# Shaping a nanobody against nucleoid protein MC1

How does one binder meet a surface that mixes charged side chains with oily ones? Charges give up water at a cost, while nonpolar groups need a close fit. This site on nucleoid protein MC1 poses both problems, with lysines and arginines near a loop bearing tryptophan, methionine and prolines. Every structure and outcome here is computed, and none comes from an assay.

The target: MVREDGKRNFALRDSDGSESSVFSGSTPRQAALKAARRIDDVGESEAAATRYEIQLREKGTDKLHIYEAWAWQSDSPDDKPDWMPGEITEANVAKQGIEHLDEP

The starting nanobody: EVQLVESGGGLVQPGGSLRLSCAASGFNDDDVSYIGWVRRAPGKGEELVAYIEDLSGKTWYADSVKGRFTISADISKNTAYLQMNSLRVEDTAVYYCARAVRPDGSREFSDYWGQGTLVTVSS

The predicted pose of the binder on its target:
């Protein structure tokens, strides 16, 4: 389902098929990055961060977008404005594929 | 056009409360946002007093305001708030809303500032 601003809504789907938080994005990746920033298990660095599988169902469709997602505390990102704290949360995702829920 | 508009400043007695608002417009909600309240008091330069990561909800407070100030964000209204309780004379300053954004896939930040709102704490 496409919003008035051209963005789509994606529901976070857990392993038991229940759905919770809704994330918007112009692309599934943008929604996945938003979901990744909600990860509680934040690594000390990108290399040390635990990667989680997240599943985003494109609302109004049977498409399930599959990503790896991880988040970490960064202490010196390039171009960080001086007013910001010394550490900030960063996140990244890697596309794993698309599945369709009606399929076995 | 990107804009940040602060409101809620004013004159208040010590021990009083104020709630500052920072309304944002023109931002792409696909971007990751970081929001801070920075104050400038005469002779002291700029001090970050409160900070929130928009999506994660993680917060940071300066020691000088911990337990008295609370930052929050209402994503649906594109507005951040600073609840200031138990105000002291030393909290007198111009308070600026600052918002940093990071476009998808970018390692670079863009930051934006409001015009500031004056808070005066005086008997």
């Amino acid at each position: 389902m496409v919003r008035e601003d051209g963005k789509r809504n994606f529901a976070l789907r857990d392993s038991d098929g229940s759905e919770s938080s809704v994330f918007s994005g112009s692309t599934p990746r943008q929604a996945a990055l938003k979901a990744a920033r909600r990860i509680d298990d934040v690594g000390e660095s990108e290399a040390a961060a635990t990667r989680y599988e997240i599943q985003l169902r494109e609302k109004g469709t049977d498409k399930l977008h599959i990503y790896e997602a991880w988040a970490w505390q960064s202490d010196s990102p390039d171009d960080k404005p001086d007013w910001m704290p010394g550490e900030i949360t960063e996140a990244n995702v890697a596309k794993q594929g698309i599945e369709h829920l009606d399929e076995p | 056009e990107v804009q940040l508009v602060e409101s809620g400043g004013g004159l208040v007695q010590p021990g009083g409360s104020l709630r500052l608002s920072c309304a944002a417009s023109g931002f792409n909600d696909d971007d990751v946002s970081y929001i801070g309240w920075v104050r400038r008091a005469p002779g002291k330069g700029e001090e970050l007093v409160a900070y929130i990561e928009d999506l994660s909800g993680k917060t940071w407070y300066a020691d000088s305001v911990k337990g008295r100030f609370t930052i929050s964000a209402d994503i649906s209204k594109n507005t951040a708030y600073l609840q200031m309780n138990s105000l002291r004379v030393e909290d007198t300053a111009v308070y600026y809303c600052a918002r940093a954004v990071r476009p998808d896939g970018s390692r670079e930040f863009s930051d934006y500032w409001g015009q500031g709102t004056l808070v005066t704490v005086s008997s």

Numbering is sequential along each chain, with no antibody scheme. Substitutions are always in the binder, whose three variable loops are CDR1 to CDR3. Each mutant is compared with its parent, the best design so far.

## 1. I35V and K58H

I35 in CDR1 grazes target W83, and K58 in CDR2 hydrogen-bonds to target T89. Would I35V with K58H be worth keeping? Not especially: predicted binding barely changes, and the parent stays. Valine still grazes W83, and histidine keeps the bond while adding contact with target V42.

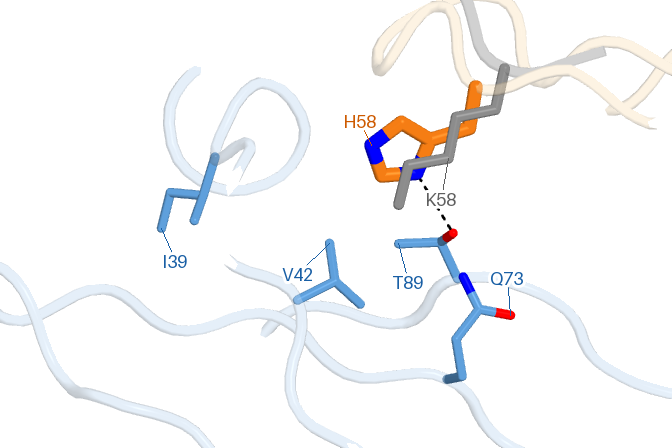
K58H near target I39, V42, Q73 and T89, with the old side chain gray, the new one orange and target residues blue. In every panel, a dashed line is a polar contact in that particular model; some don't hold up in repeat predictions, and the text doesn't count them.

## 2. K58N and G105E

K58 bonds to target T89, while G105 in CDR3 has no steady partner. Do K58N and G105E hurt or help? Neither, by prediction, so the parent stays. Asparagine preserves the bond. E105 forms a salt bridge with target R29 as binder D104 loses its own, perhaps an even trade.

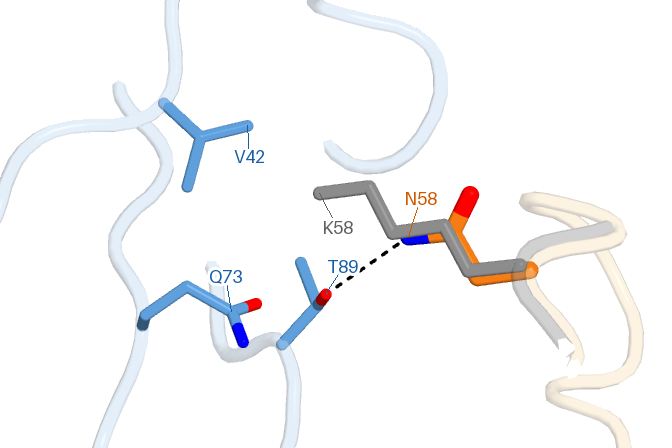
K58N near target V42, Q73 and T89.

## 3. L55E and D104E

L55 in CDR2 lies against target K34 and R37, and D104 in CDR3 pairs with target R29 and touches Q30. What do L55E and D104E do to binding? They are predicted to strengthen it, and this mutant becomes the parent.

E55 keeps leucine's contacts and adds a salt bridge to target R38, while E104 meets target L33 and pairs with R37. Glutamate probably suits this basic helix by offering both a short hydrocarbon stretch and a negative tip, though neither substitution is tested alone.

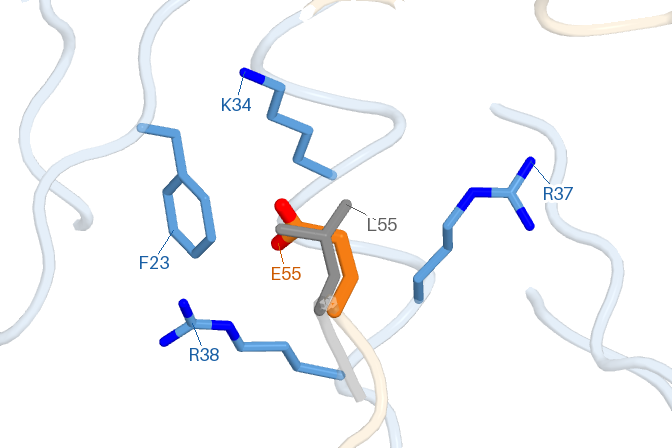
L55E near target F23, K34, R37 and R38.

## 4. N28D and S56V

N28 in CDR1 hydrogen-bonds to target K7, and S56 in CDR2 brushes target R37 and T89. Do N28D and S56V strengthen the hold? No, modelled binding gets weaker. V56 settles against the helix, but D28 has no steady contact, and binder E53 loses its hydrogen bonds to T89. Those losses may outweigh the gains.

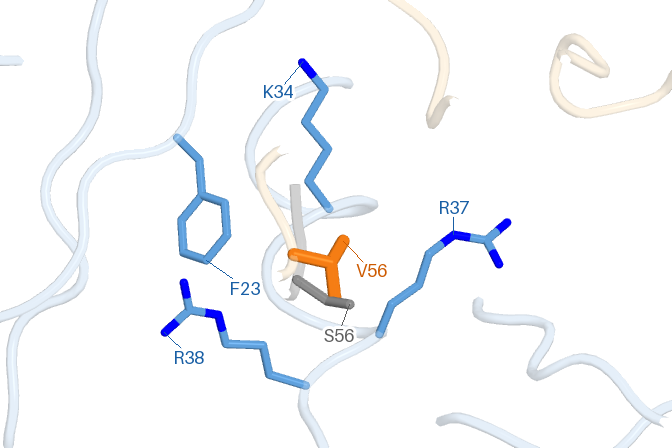
S56V near target F23, K34, R37 and R38, with the old binder laid onto the new pose.

## 5. S56Y and K58N

S56 brushes target R37 and T89, and K58 now only skims target Q73 and T89. Could S56Y and K58N cost some grip? Yes, the predicted grip loosens. Y56 contacts target F23, K34 and R38, while binder E55 loses its helix contacts, salt bridge included. The ring may be displacing its neighbor.

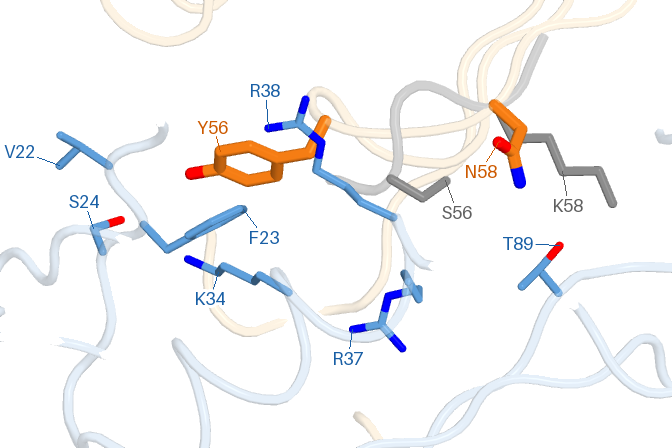
S56Y and K58N near target F23, K34, R37, R38 and T89, with the old binder laid onto the new pose.

## 6. V101T and D111L

In CDR3, V101 has no steady contact, while D111 touches target P81 and hydrogen-bonds to W83. Would V101T and D111L be worth adopting? Yes, computed binding improves, and both carry forward.

T101 still has no partner. L111 keeps the P81 contact without the bond, and binder V38 now meets W83. Leucine plausibly suits this nonpolar patch better than a charge does, although threonine could contribute indirectly.

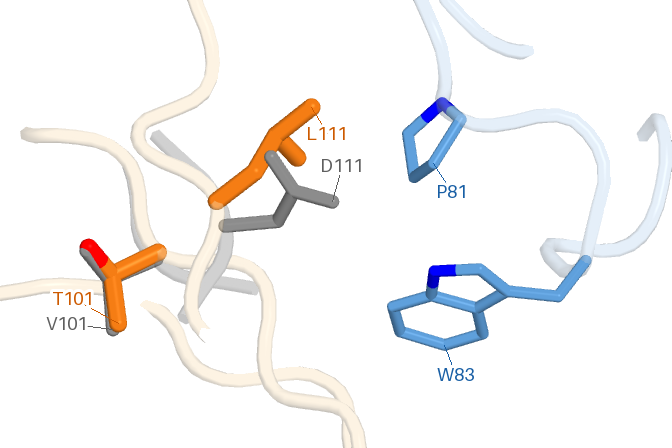
D111L and V101T, shown with target P81 and W83.

## 7. D54E and K58R

D54 in CDR2 lacks a steady partner, and K58 skims target Q73, E87 and T89. Do D54E and K58R hurt or help? They help in the prediction, giving a new parent. E54 makes no steady contact, but R58 rests on target V42 and hydrogen-bonds to Q73 and T89. Arginine's broad tip may span partners that lysine cannot.

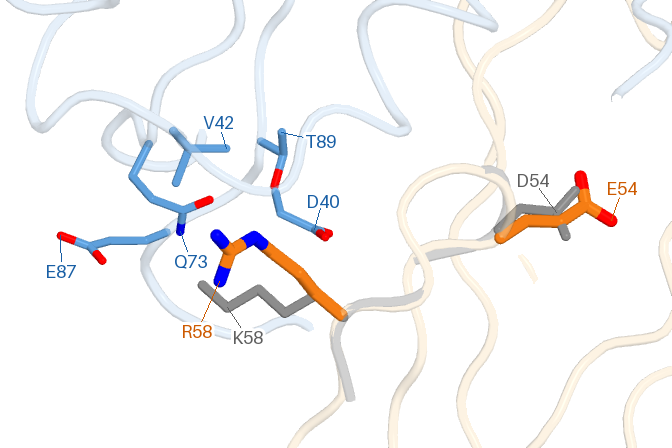
K58R and D54E, shown with target D40, V42, Q73, E87 and T89.

## 8. D29Q and R58T

D29 in CDR1 forms salt bridges with target R3, K7 and K34, and R58 bonds to target Q73 and T89. What do D29Q and R58T do? They greatly weaken predicted binding. Neutral Q29 touches K7 but forms no salt bridges, and T58 loses steady contact. Two anchors seem to fail together.

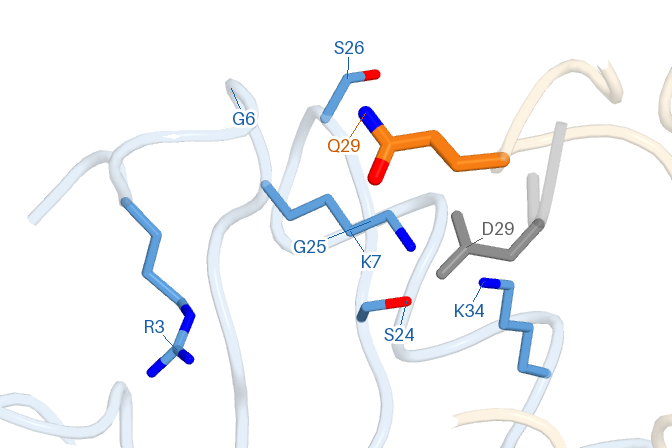
D29Q near target R3, K7, S24 and K34.

## 9. T101V and E104D

T101 has no steady contact, and E104 meets target L33 and R37. Does restoring the starting residues, T101V and E104D, strengthen the hold? No, modelled binding gets weaker. D104 keeps both partners and V101 has none, so these contacts do not explain the decline.

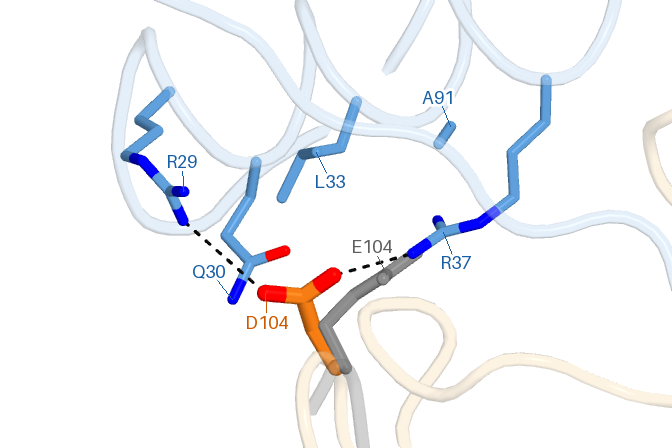
E104D near target R29, Q30, L33, R37 and A91.

## 10. E55Y and P103A

E55 lies along target K34 and R37 and pairs with R38, while P103 in CDR3 has no steady contact. Could E55Y and P103A cost some grip? Yes, the computed grip loosens. Tyrosine reaches target F23 but forfeits the salt bridge. The lost charge may matter, as may losing proline's stiffness.

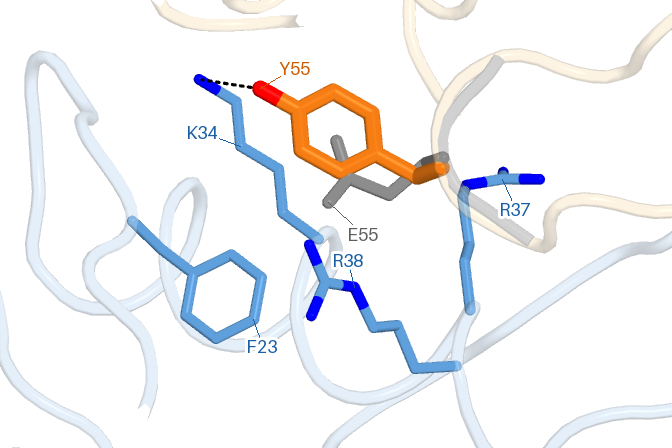
E55Y near target F23, K34, R37 and R38.

## 11. R58W and R102L

R58 bonds to target Q73 and T89, and R102 in CDR3 pairs with target E90. Would R58W and R102L be worth keeping? No, predicted binding declines. W58 turns to target P85, and L102 only grazes target P77. These nonpolar contacts apparently fail to replace the polar ones.

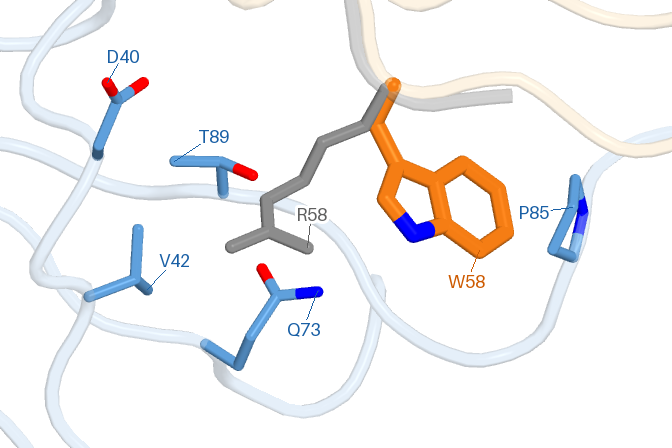
R58W near target D40, V42, Q73, P85 and T89.

## 12. E55Y and P103G

Again E55 pairs with target R38, and P103 has no steady partner. Do E55Y and P103G hurt or help? They are predicted to hurt. Y55 gains target F23 without the salt bridge, and binder E104 switches from target R37 to R29. Both Y55 mutants also remove proline, so the blame cannot be separated.

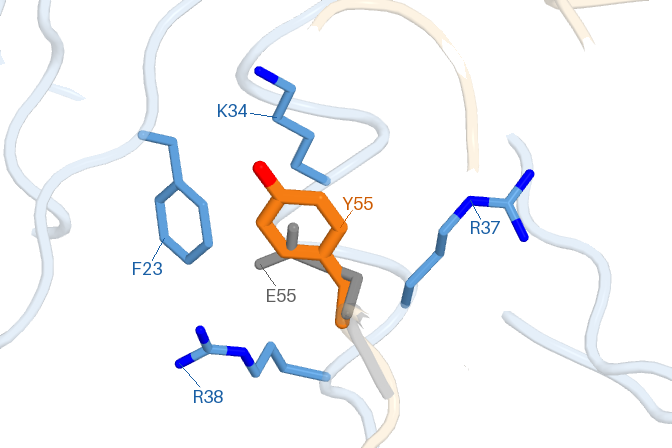
E55Y beside target F23, K34, R37 and R38.

## 13. D29W and E108H

D29 pairs with target R3, K7 and K34, while E108 in CDR3 has no steady contact. What do D29W and E108H do? They weaken modelled binding. W29 leans on target R3 and D5, and H108 hydrogen-bonds to target D79. That probably cannot repay the lost salt bridges and binder E53's lost bonds to target T89.

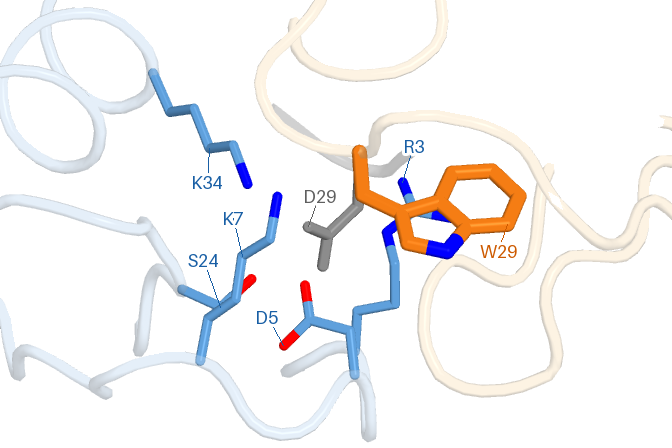
D29W near target R3, D5, K7, S24 and K34.

## 14. A98W and R102Y

A98 in CDR3 sits against target W83, and R102 pairs with target E90. Do A98W and R102Y strengthen the hold? No, predicted binding gets far weaker.

W98 contacts target W83 and P85, but binder Y51 loses W83, and both it and Y34 lose target M84. Y102 trades the salt bridge for target P77 and I88. Crowding and lost charge pairing may both contribute.

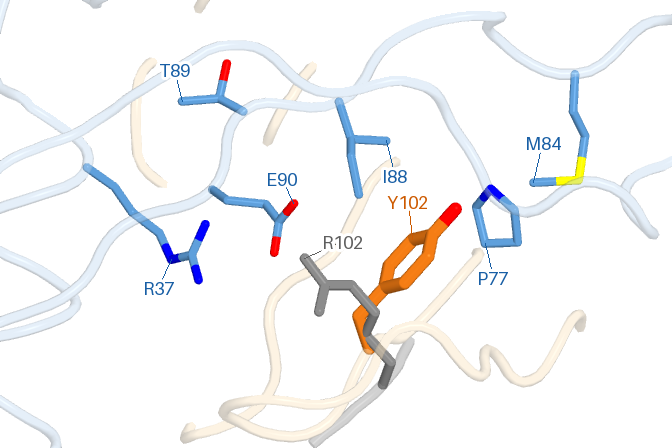
R102Y near target R37, P77, M84, I88, T89 and E90.

## 15. D30I and R99L

D30 in CDR1 hydrogen-bonds to target S26 and touches Q30, while R99 in CDR3 brushes target W83. Could D30I and R99L cost some grip? Yes, the predicted grip loosens sharply. The complex cannot be modelled reliably, so the new contacts are unknown. Isoleucine's side chain cannot hydrogen-bond, but that explanation remains a guess.

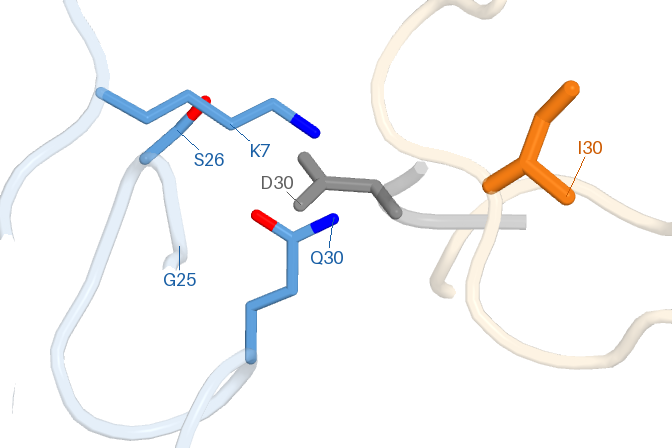
D30I, shown with target K7, G25, S26 and Q30.

## 16. D29T and E104V

D29 pairs with target R3, K7 and K34, and E104 with target R37. Would D29T and E104V be worth adopting? No, computed binding declines steeply. T29 hydrogen-bonds to K7 and V104 touches target L33, but their salt bridges are gone, as is binder E55's. Removing two acids from a basic site is the likely cause.

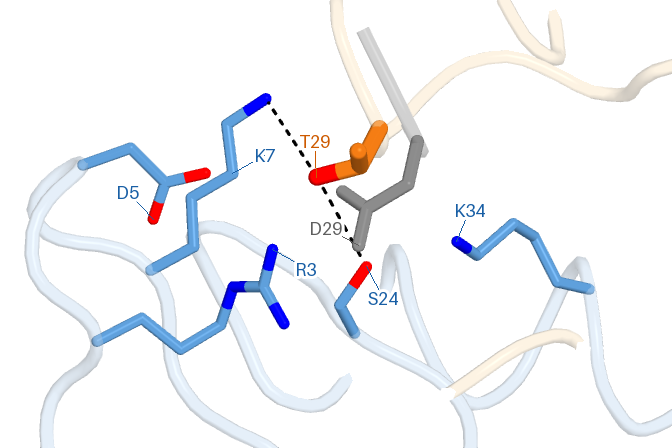
D29T near target R3, D5, K7, S24 and K34.

## 17. D29E and S56E

D29 holds the same basic cluster, and S56 lies near the target helix. Do D29E and S56E hurt or help? They hurt predicted binding. E56 pairs with target R37, but E29 shifts toward target G25 and S26 without its salt bridges, and binder E53 loses its bonds to target T89. Placement seems to matter as well as charge.

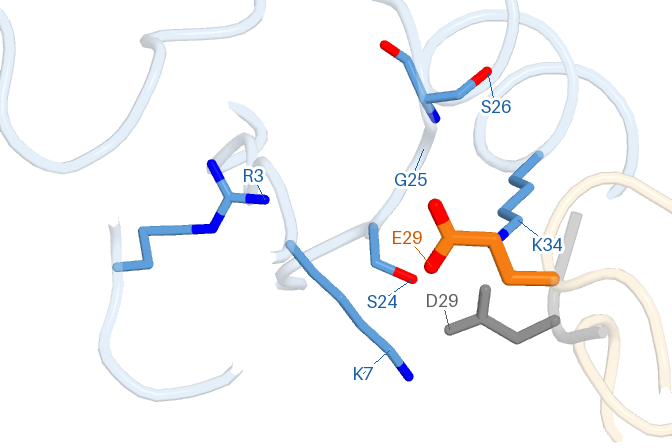
D29E near target R3, K7, S24, G25, S26 and K34.

## What this target wants

The best design is mutant 7, carrying D54E, L55E, K58R, V101T, D104E and D111L. It is predicted to bind far better than the start, with a confidently modelled interface.

Its sequence: EVQLVESGGGLVQPGGSLRLSCAASGFNDDDVSYIGWVRRAPGKGEELVAYIEEESGRTWYADSVKGRFTISADISKNTAYLQMNSLRVEDTAVYYCARATRPEGSREFSLYWGQGTLVTVSS

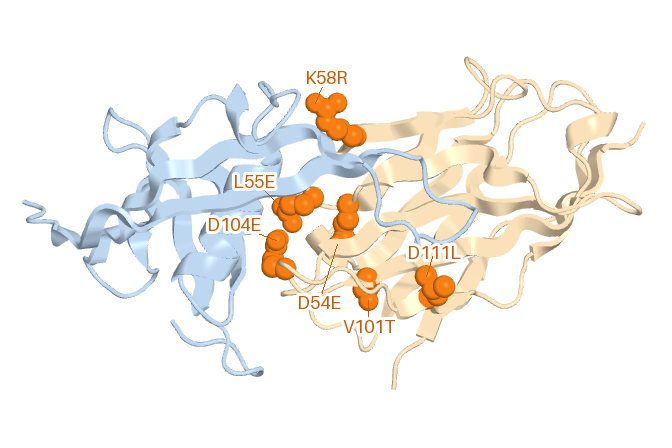
The final complex, with the target pale blue, the binder pale orange and side chains that differ from the start as orange spheres.

The predictions favor well-placed acids facing the target's basic residues: aspartate at binder position 29 for R3, K7 and K34, and glutamates at 55 and 104 for R38 and R37. They also favor polar partners around these: binder D30 for target S26, E53 and R58 for target T89, and R102 for target E90.

Around target P81, W83 and M84, they favor a nonpolar cradle, built from binder Y34, Y51, F109, L111 and W113, with small alanines at 98 and 100.

Because substitutions come in pairs, advice on any single position is an inference. With that limit, the predictions argue against replacing binder D29, even with glutamate, against enlarging positions 56 and 98, and against trading salt bridges for nonpolar bulk.